# Lab notebook: a 91-residue minibinder on the antitoxin MqsA

## Sequences and site

Target, bacterial antitoxin MqsA: MGKQWNGQKCPACFQGTLEQGTQQAQFEYRGRVLEYKQEGAWCTVCREGIMTGKEAAASESLLDDFVARVDKQEAFNLARIRKKLGLTQKEAAMIAGGGHNAFSRYERGEAKPVAAVVNLFRLLDRHPELLKELKKRKAA

Binder, starting design: NEEDDGLYFLFADPKNSLKFLLFILENVKELKDEKQKKFIEKFVEDAQKYLKRQYKRQIRRQSSPEEKEKIYKKYEKAEKVFEEIKKELKK

MqsA is the antitoxin partner of the toxin MqsR. Every pose and every binding verdict below was computed from predicted structures; none was measured at the bench.

The site on the target has four parts. A hydrophobic patch is formed by W5, P11, A12, C13 and F14. Beside it runs a strand region containing G49, I50 and M51. A helix carries two acids, E60 and D64, and a loop offers K112, P113 and V114. In the starting pose, the binder laid its first strand along M51, helix 1 over A12 to F14, and helix 2 across P11 and the acidic helix. Its S63 reached the loop.

Each mutant was compared with the reference, meaning the best design at that point.

## The first strand and the basic face of helix 2

The first mutant carried F9L. In the reference, F9 on strand 1 packed against the target's M51 and shared a backbone-to-backbone hydrogen bond with it. The mutant ranked level with the reference, which was kept. L9 moved its packing to I50, and the bond to M51 was no longer seen. One hydrophobic side chain had replaced another, which may be why little changed.

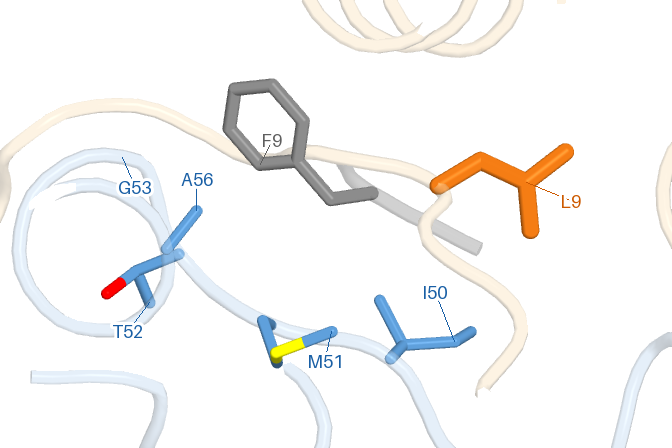
F9L in close-up, with the old side chain in gray, the new one in orange and the target's I50, M51, T52, G53 and A56 in blue. These views use one predicted model apiece and draw its polar contacts as dashes; a bond that most other predictions lack is treated as absent in the text.

Next came R57K on helix 2. R57 packed on the target's E60, hydrogen-bonded to its backbone and formed a salt bridge with D64. Predicted binding was essentially unchanged, and the reference stayed. K57 formed salt bridges with both E60 and D64, while the binder's R61 lost its packing on F27. Lysine keeps the positive charge, a likely reason the swap was tolerated.

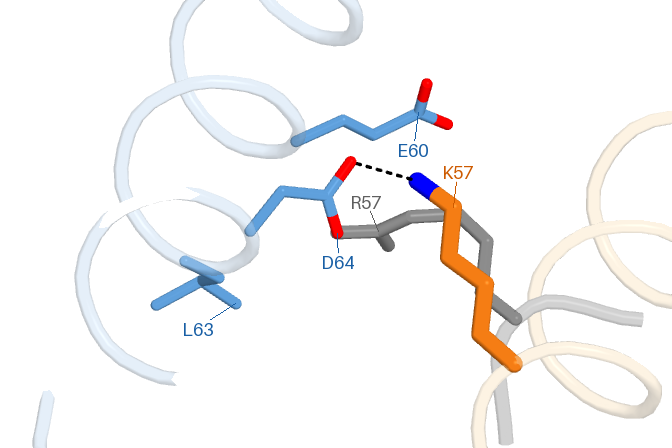
R57K in close-up, with the target's E60, L63 and D64.

The R53A mutant changed a neighbor on the same helix, where R53 held a salt bridge with the target's E60. It was predicted to bind more weakly and was dropped. A53 could not be placed reliably in the model. Alanine has no charge to offer E60, which probably accounts for the loss.

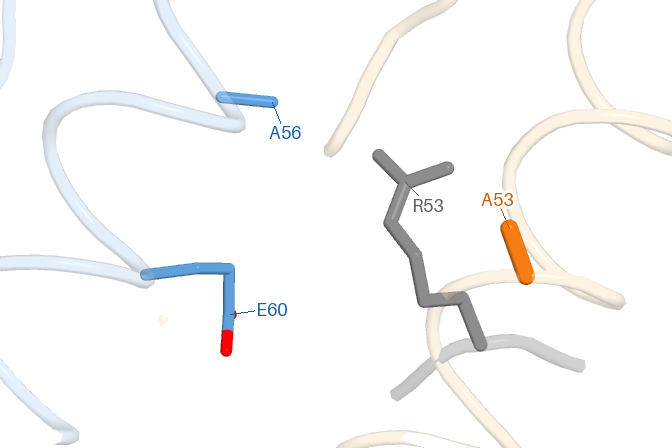
R53A in close-up, with the target's A56 and E60.

Two replacements then came together, G6K and F43L. G6, in the loop before strand 1, had no lasting contact with the target; F43, on helix 2, packed on P11. This mutant was predicted to bind more tightly and became the reference, so K6 and L43 were carried forward. The backbone of K6 now hydrogen-bonded to that of G53, and L43 packed on both P11 and I50. Nearby, Y8 gained packing on M51 and A56, and L10 on W42. The extra contacts may explain the gain, but the two replacements cannot be separated.

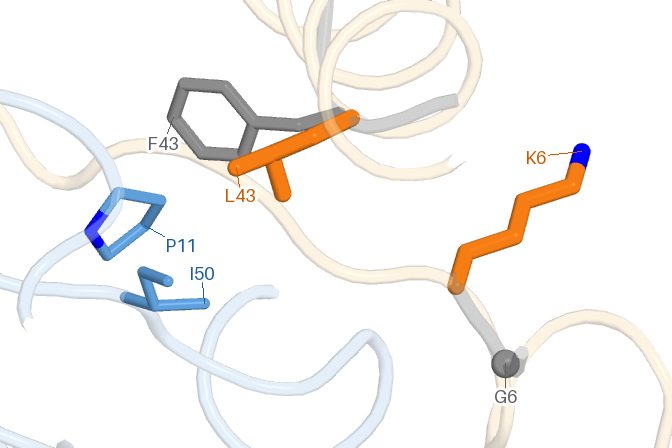
G6K and F43L in close-up, the old binder laid onto the new pose, with the target's P11 and I50.

Position 57 returned as R57Y. The arginine was packing on E60 and making salt bridges with E60 and D64. Predicted binding fell by a large margin, and the reference stood. Y57 had no dependable placement. Tyrosine is bulky but uncharged, so it cannot replace arginine's pairing with two acids.

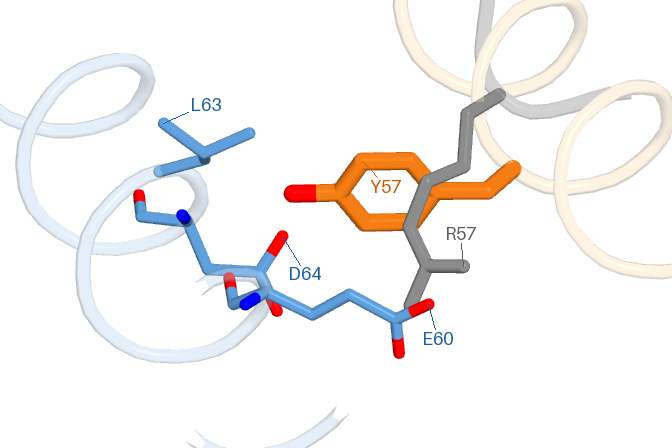
R57Y in close-up, with the target's E60, L63 and D64.

In the Y8W mutant, the replaced tyrosine lay on strand 1, packed on the target's M51, G53 and A56, and shared a backbone-to-backbone hydrogen bond with M51. The mutant ranked lower and was set aside. W8 made only glancing contact with I50, M51 and T52, and packing by L10 on G49, N27 on C13 and L31 on F14 disappeared. The larger tryptophan probably did not fit the space tyrosine had used.

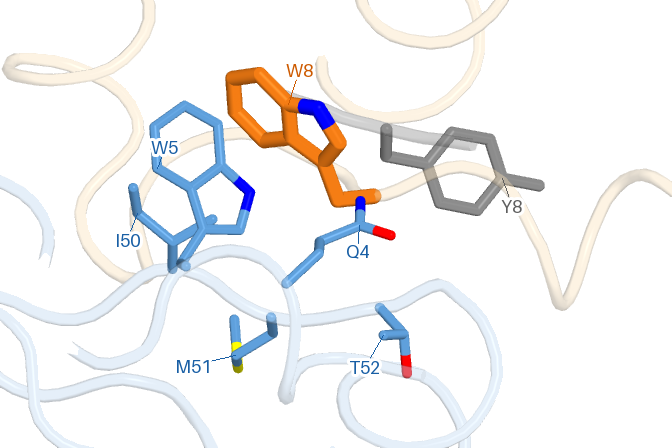
Y8W in close-up, the old binder laid onto the new pose, with the target's Q4, W5, I50, M51 and T52.

## The end of the strand, the far loop and helix 2

L10I altered the residue just after strand 1. L10 packed on the target's Q38, W42, G49 and M51, and its backbone hydrogen-bonded to that of G49. The replacement was predicted to improve binding, and I10 entered the reference. It kept all those contacts and added I50. D4 gained backbone-to-backbone hydrogen bonds with G53 and K54, and F9 reached P11, although A12 of the binder lost a backbone bond to E48 and L43 let go of I50. Isoleucine is as greasy as leucine but differently branched, which may have suited this surface slightly better.

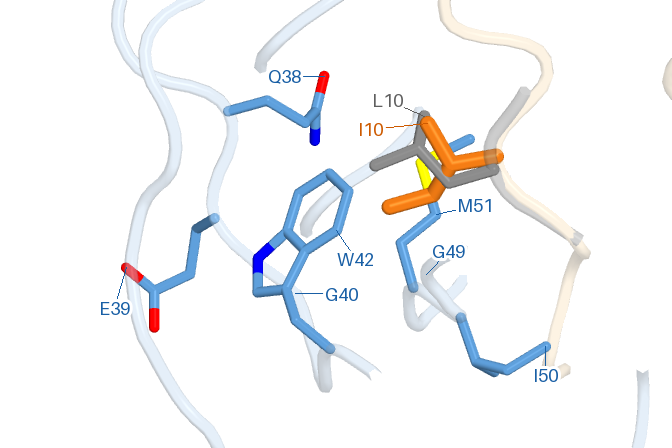
L10I in close-up, with the target's Q38, E39, G40, W42, G49, I50 and M51.

S63W fell in the loop after helix 2. S63 packed on the target's K112 and V114, and its side chain hydrogen-bonded to the backbone of P113. The mutant was predicted to bind more weakly, so serine remained. W63 packed on A111, K112 and V114, but the bond to P113 was gone, as was F23's contact with C46. Added bulk apparently did not repay the lost hydrogen bond.

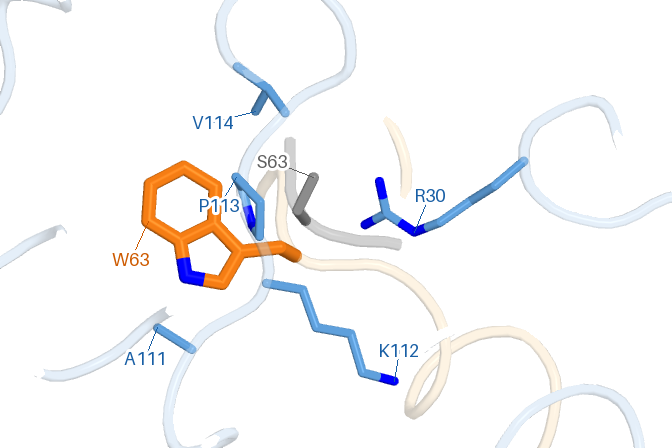
S63W in close-up, with the target's R30, A111, K112, P113 and V114.

L43M touched helix 2 again, where L43 packed on the target's P11. It ranked far lower, and L43 was retained. M43 actually packed on both W5 and P11, so its own contacts do not explain the drop. Elsewhere, D4 lost its backbone bonds to G53 and K54, and Y8 lost M51; how the replacement would cause this is unclear.

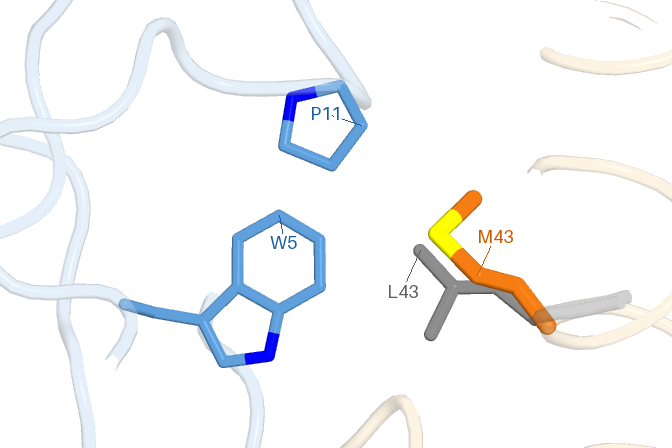
L43M in close-up, with the target's W5 and P11.

## The A12 to F14 patch and the strand edge

The next mutant combined K6T with F23W. K6 held the backbone-to-backbone hydrogen bond with the target's G53, and F23 on helix 1 packed on A12, C13 and C46. Together they were predicted to impair binding, and neither was kept. T6 made no lasting contact, W23 packed only on F14, and the binder settled in a shifted pose. New contacts to E48 and D64 appeared, while D4 and L7 lost packing on the strand side. Tryptophan's size may have been awkward beside the cysteines, but the pair cannot be untangled.

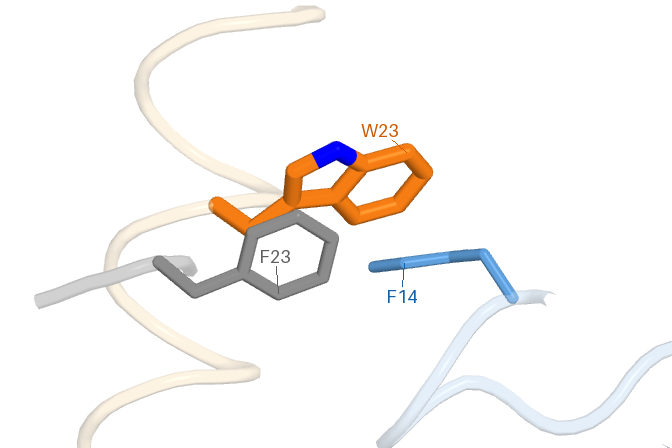
F23W in close-up, the old binder laid onto the new pose, with the target's F14.

R57Q tested glutamine where R57 packed on the target's E60, hydrogen-bonded to its backbone and paired with D64. The predicted loss was large, and arginine stayed. Q57, like Y57 before it, had no trustworthy position. Glutamine is polar but neutral, which again points to charge as the feature that matters.

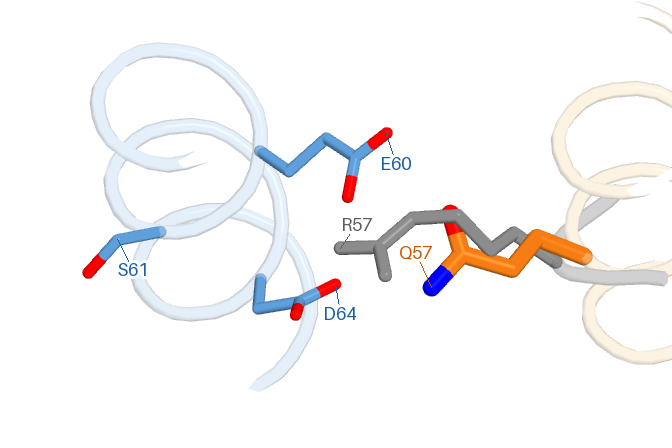
R57Q in close-up, with the target's E60, S61 and D64.

Y8H and N27S were made together. Y8 still packed on the target's M51, G53 and A56 and kept its backbone bond to M51; N27 packed on C13 and F14, with its side chain hydrogen-bonded to the backbone of A12. The double mutant was predicted to bind more weakly and was not adopted. H8 turned to Q4 and W5, with a hydrogen bond to each, the one to W5 from its backbone. S27 made no stable contact, and I10 lost Q38 and W42. Contacts were lost at both sites, so the blame cannot be assigned.

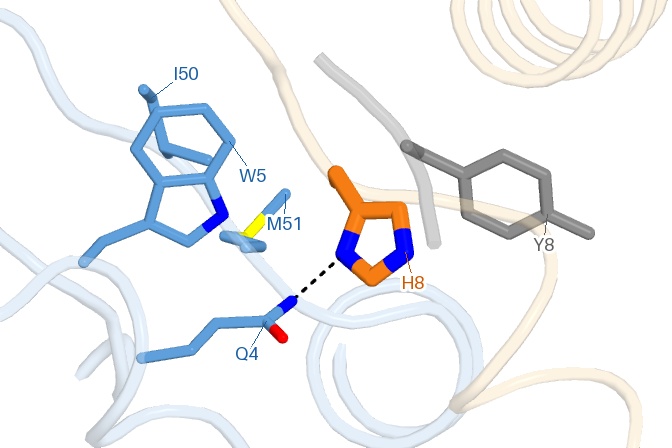
Y8H in close-up, the old binder laid onto the new pose, with the target's Q4, W5, I50 and M51.

The L7N mutant replaced a strand 1 leucine that packed on the target's W5, I50 and T52. It was predicted to bind more tightly, and N7 joined the reference. The asparagine packed on W5 and hydrogen-bonded to it, giving up I50 and T52. D4 lost its bond to K54, and F23 its contact with A12. The new polar contact with W5 may have outweighed the lost packing.

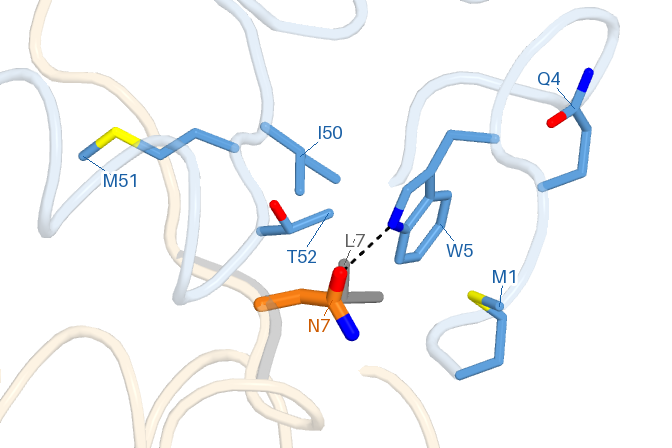
L7N in close-up, with the target's M1, Q4, W5, I50, M51 and T52.

## Position 9, helix 1 and the acidic pair

F9L reappeared, now joined by Q36W. By this stage F9 packed on the target's P11, A12 and I50, while Q36 on helix 2 only grazed F14. The mutant ranked lower, and the reference was unchanged. L9 kept only I50; W36 packed on K9. Y8 lost M51, I10 lost I50 and N27 lost C13. The shrunken contact at position 9 is a plausible cause, though this pair alone cannot prove it.

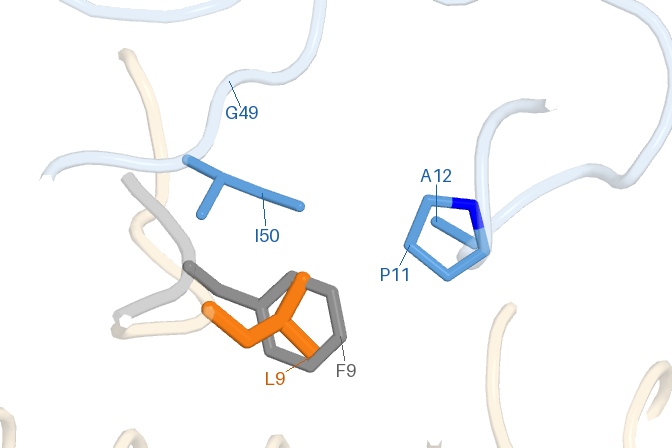
F9L in close-up, with the target's P11, A12, G49 and I50.

F9L was then made alone, against the same phenylalanine contacts with P11, A12 and I50. Predicted binding dropped sharply, and F9 was kept. L9 made only slight contact with G49 and I50, and N27 again lost C13. Leucine, smaller and without an aromatic ring, probably could not cover P11 and A12. In the starting design F9 had not touched those two residues, which may be why the same replacement cost little there.

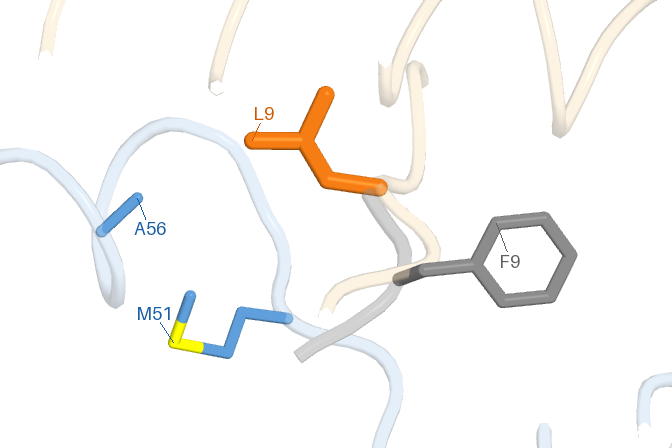
F9L in close-up, the old binder laid onto the new pose, with the target's M51 and A56.

F20S changed helix 1, where F20 packed on the target's A12 and E48. The mutant came out on a par with the reference, which was retained. S20 hydrogen-bonded to E48, and N7 and L43 both gained packing on I50. The polar bond may have made up for the lost aromatic surface.

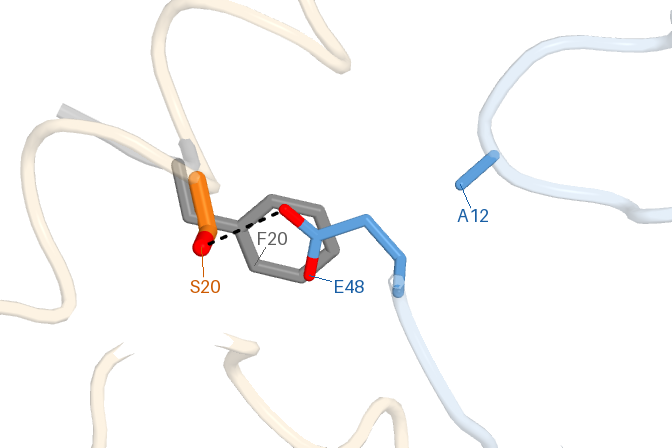
F20S in close-up, with the target's A12 and E48.

Another double mutant joined F9L to I71V. F9 packed on the target's P11, A12 and I50; I71, on helix 3, had no lasting contact. The mutant was predicted to bind more weakly and was discarded. L9 packed on W5 and I50, V71 touched nothing steadily, and Y8 lost M51 and A56. The missing cover over P11 and A12 fits the result, but I71V was never tested alone.

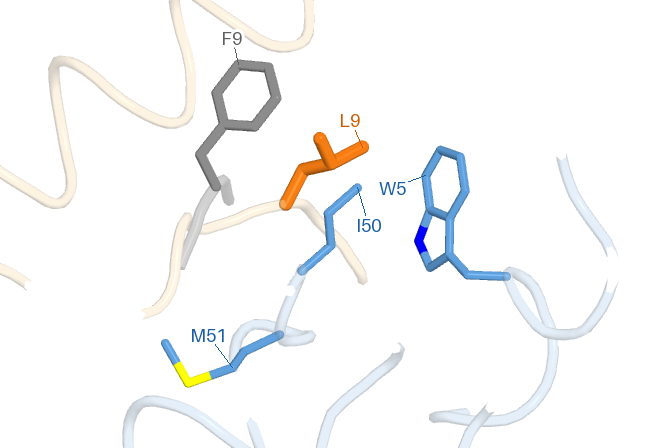
F9L in close-up, the old binder laid onto the new pose, with the target's W5, I50 and M51.

R57K was tried again in the improved background, where R57 packed on the target's E60, hydrogen-bonded to its backbone and paired with D64. This time the mutant ranked higher, and K57 became part of the reference. It formed salt bridges with both E60 and D64. F23 regained A12, Y50 packed on E60, and S63 hydrogen-bonded to R30. Lysine preserved the needed charge; the additional contacts may account for the gain.

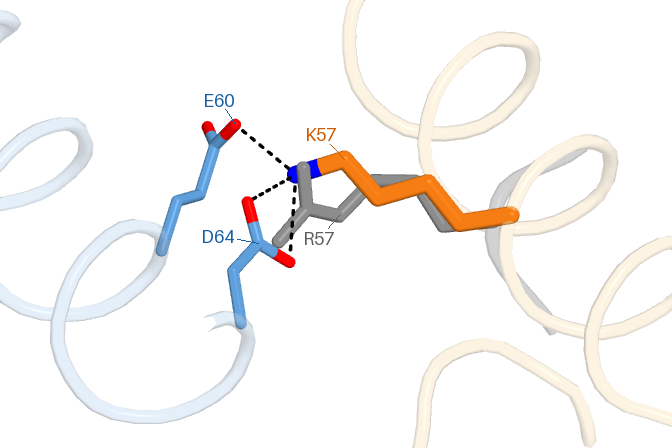
R57K in close-up, with the target's E60 and D64.

F23M replaced the helix 1 phenylalanine that packed on the target's A12, C13 and C46. It was predicted to impair binding, and F23 stayed. M23 kept C13 and C46 but lost A12, which the binder's I24 picked up instead. Methionine lacks the flat aromatic ring, a probable reason for the weaker result.

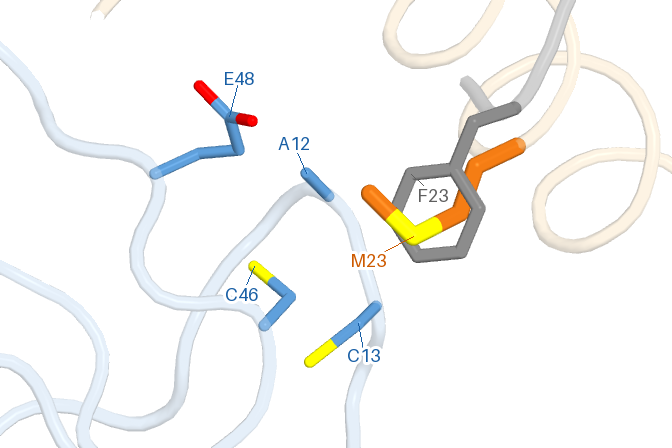
F23M in close-up, with the target's A12, C13, C46 and E48.

## The complete interface

The best design was therefore the start plus G6K, L7N, L10I, F43L and R57K. It was predicted to bind far more tightly than the start, with a confidently modelled interface.

Binder, final design: NEEDDKNYFIFADPKNSLKFLLFILENVKELKDEKQKKFIEKLVEDAQKYLKRQYKKQIRRQSSPEEKEKIYKKYEKAEKVFEEIKKELKK

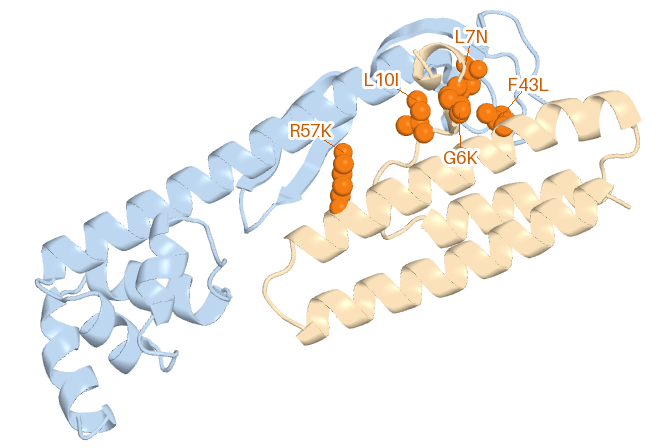
The whole final complex, with the target in pale blue, the binder in pale orange and the side chains that differ from the start as orange spheres.

## What this target wants from a binder

The predictions favor positive charge opposite the target's E60 and D64. At position 57, lysine matched or beat arginine, while neutral tyrosine and glutamine were both far weaker. At position 53, removing the charge with alanine also cost predicted binding.

Over the hydrophobic patch, they favor aromatic side chains of the right size. F9 mattered most once it covered P11 and A12; leucine was tolerated only in the starting design. F23 was preferred to methionine, and probably to tryptophan, though that was tested only alongside K6T. Y8 was preferred to tryptophan, while histidine was tried only with N27S. Position 20 accepted phenylalanine or serine.

Along the strand region, isoleucine suited position 10 and asparagine suited position 7, beside W5. At position 43 leucine looked far better than methionine, but its advantage over phenylalanine is uncertain because F43L arrived with G6K. For the same reason, the value of K6 itself remains open. Near K112 to V114, a small polar serine at position 63 was favored over bulky tryptophan.

The things to avoid, on these predictions, are neutral residues facing the acidic pair, loss of aromatic cover over P11 and A12, and extra bulk where a smaller side chain already fits.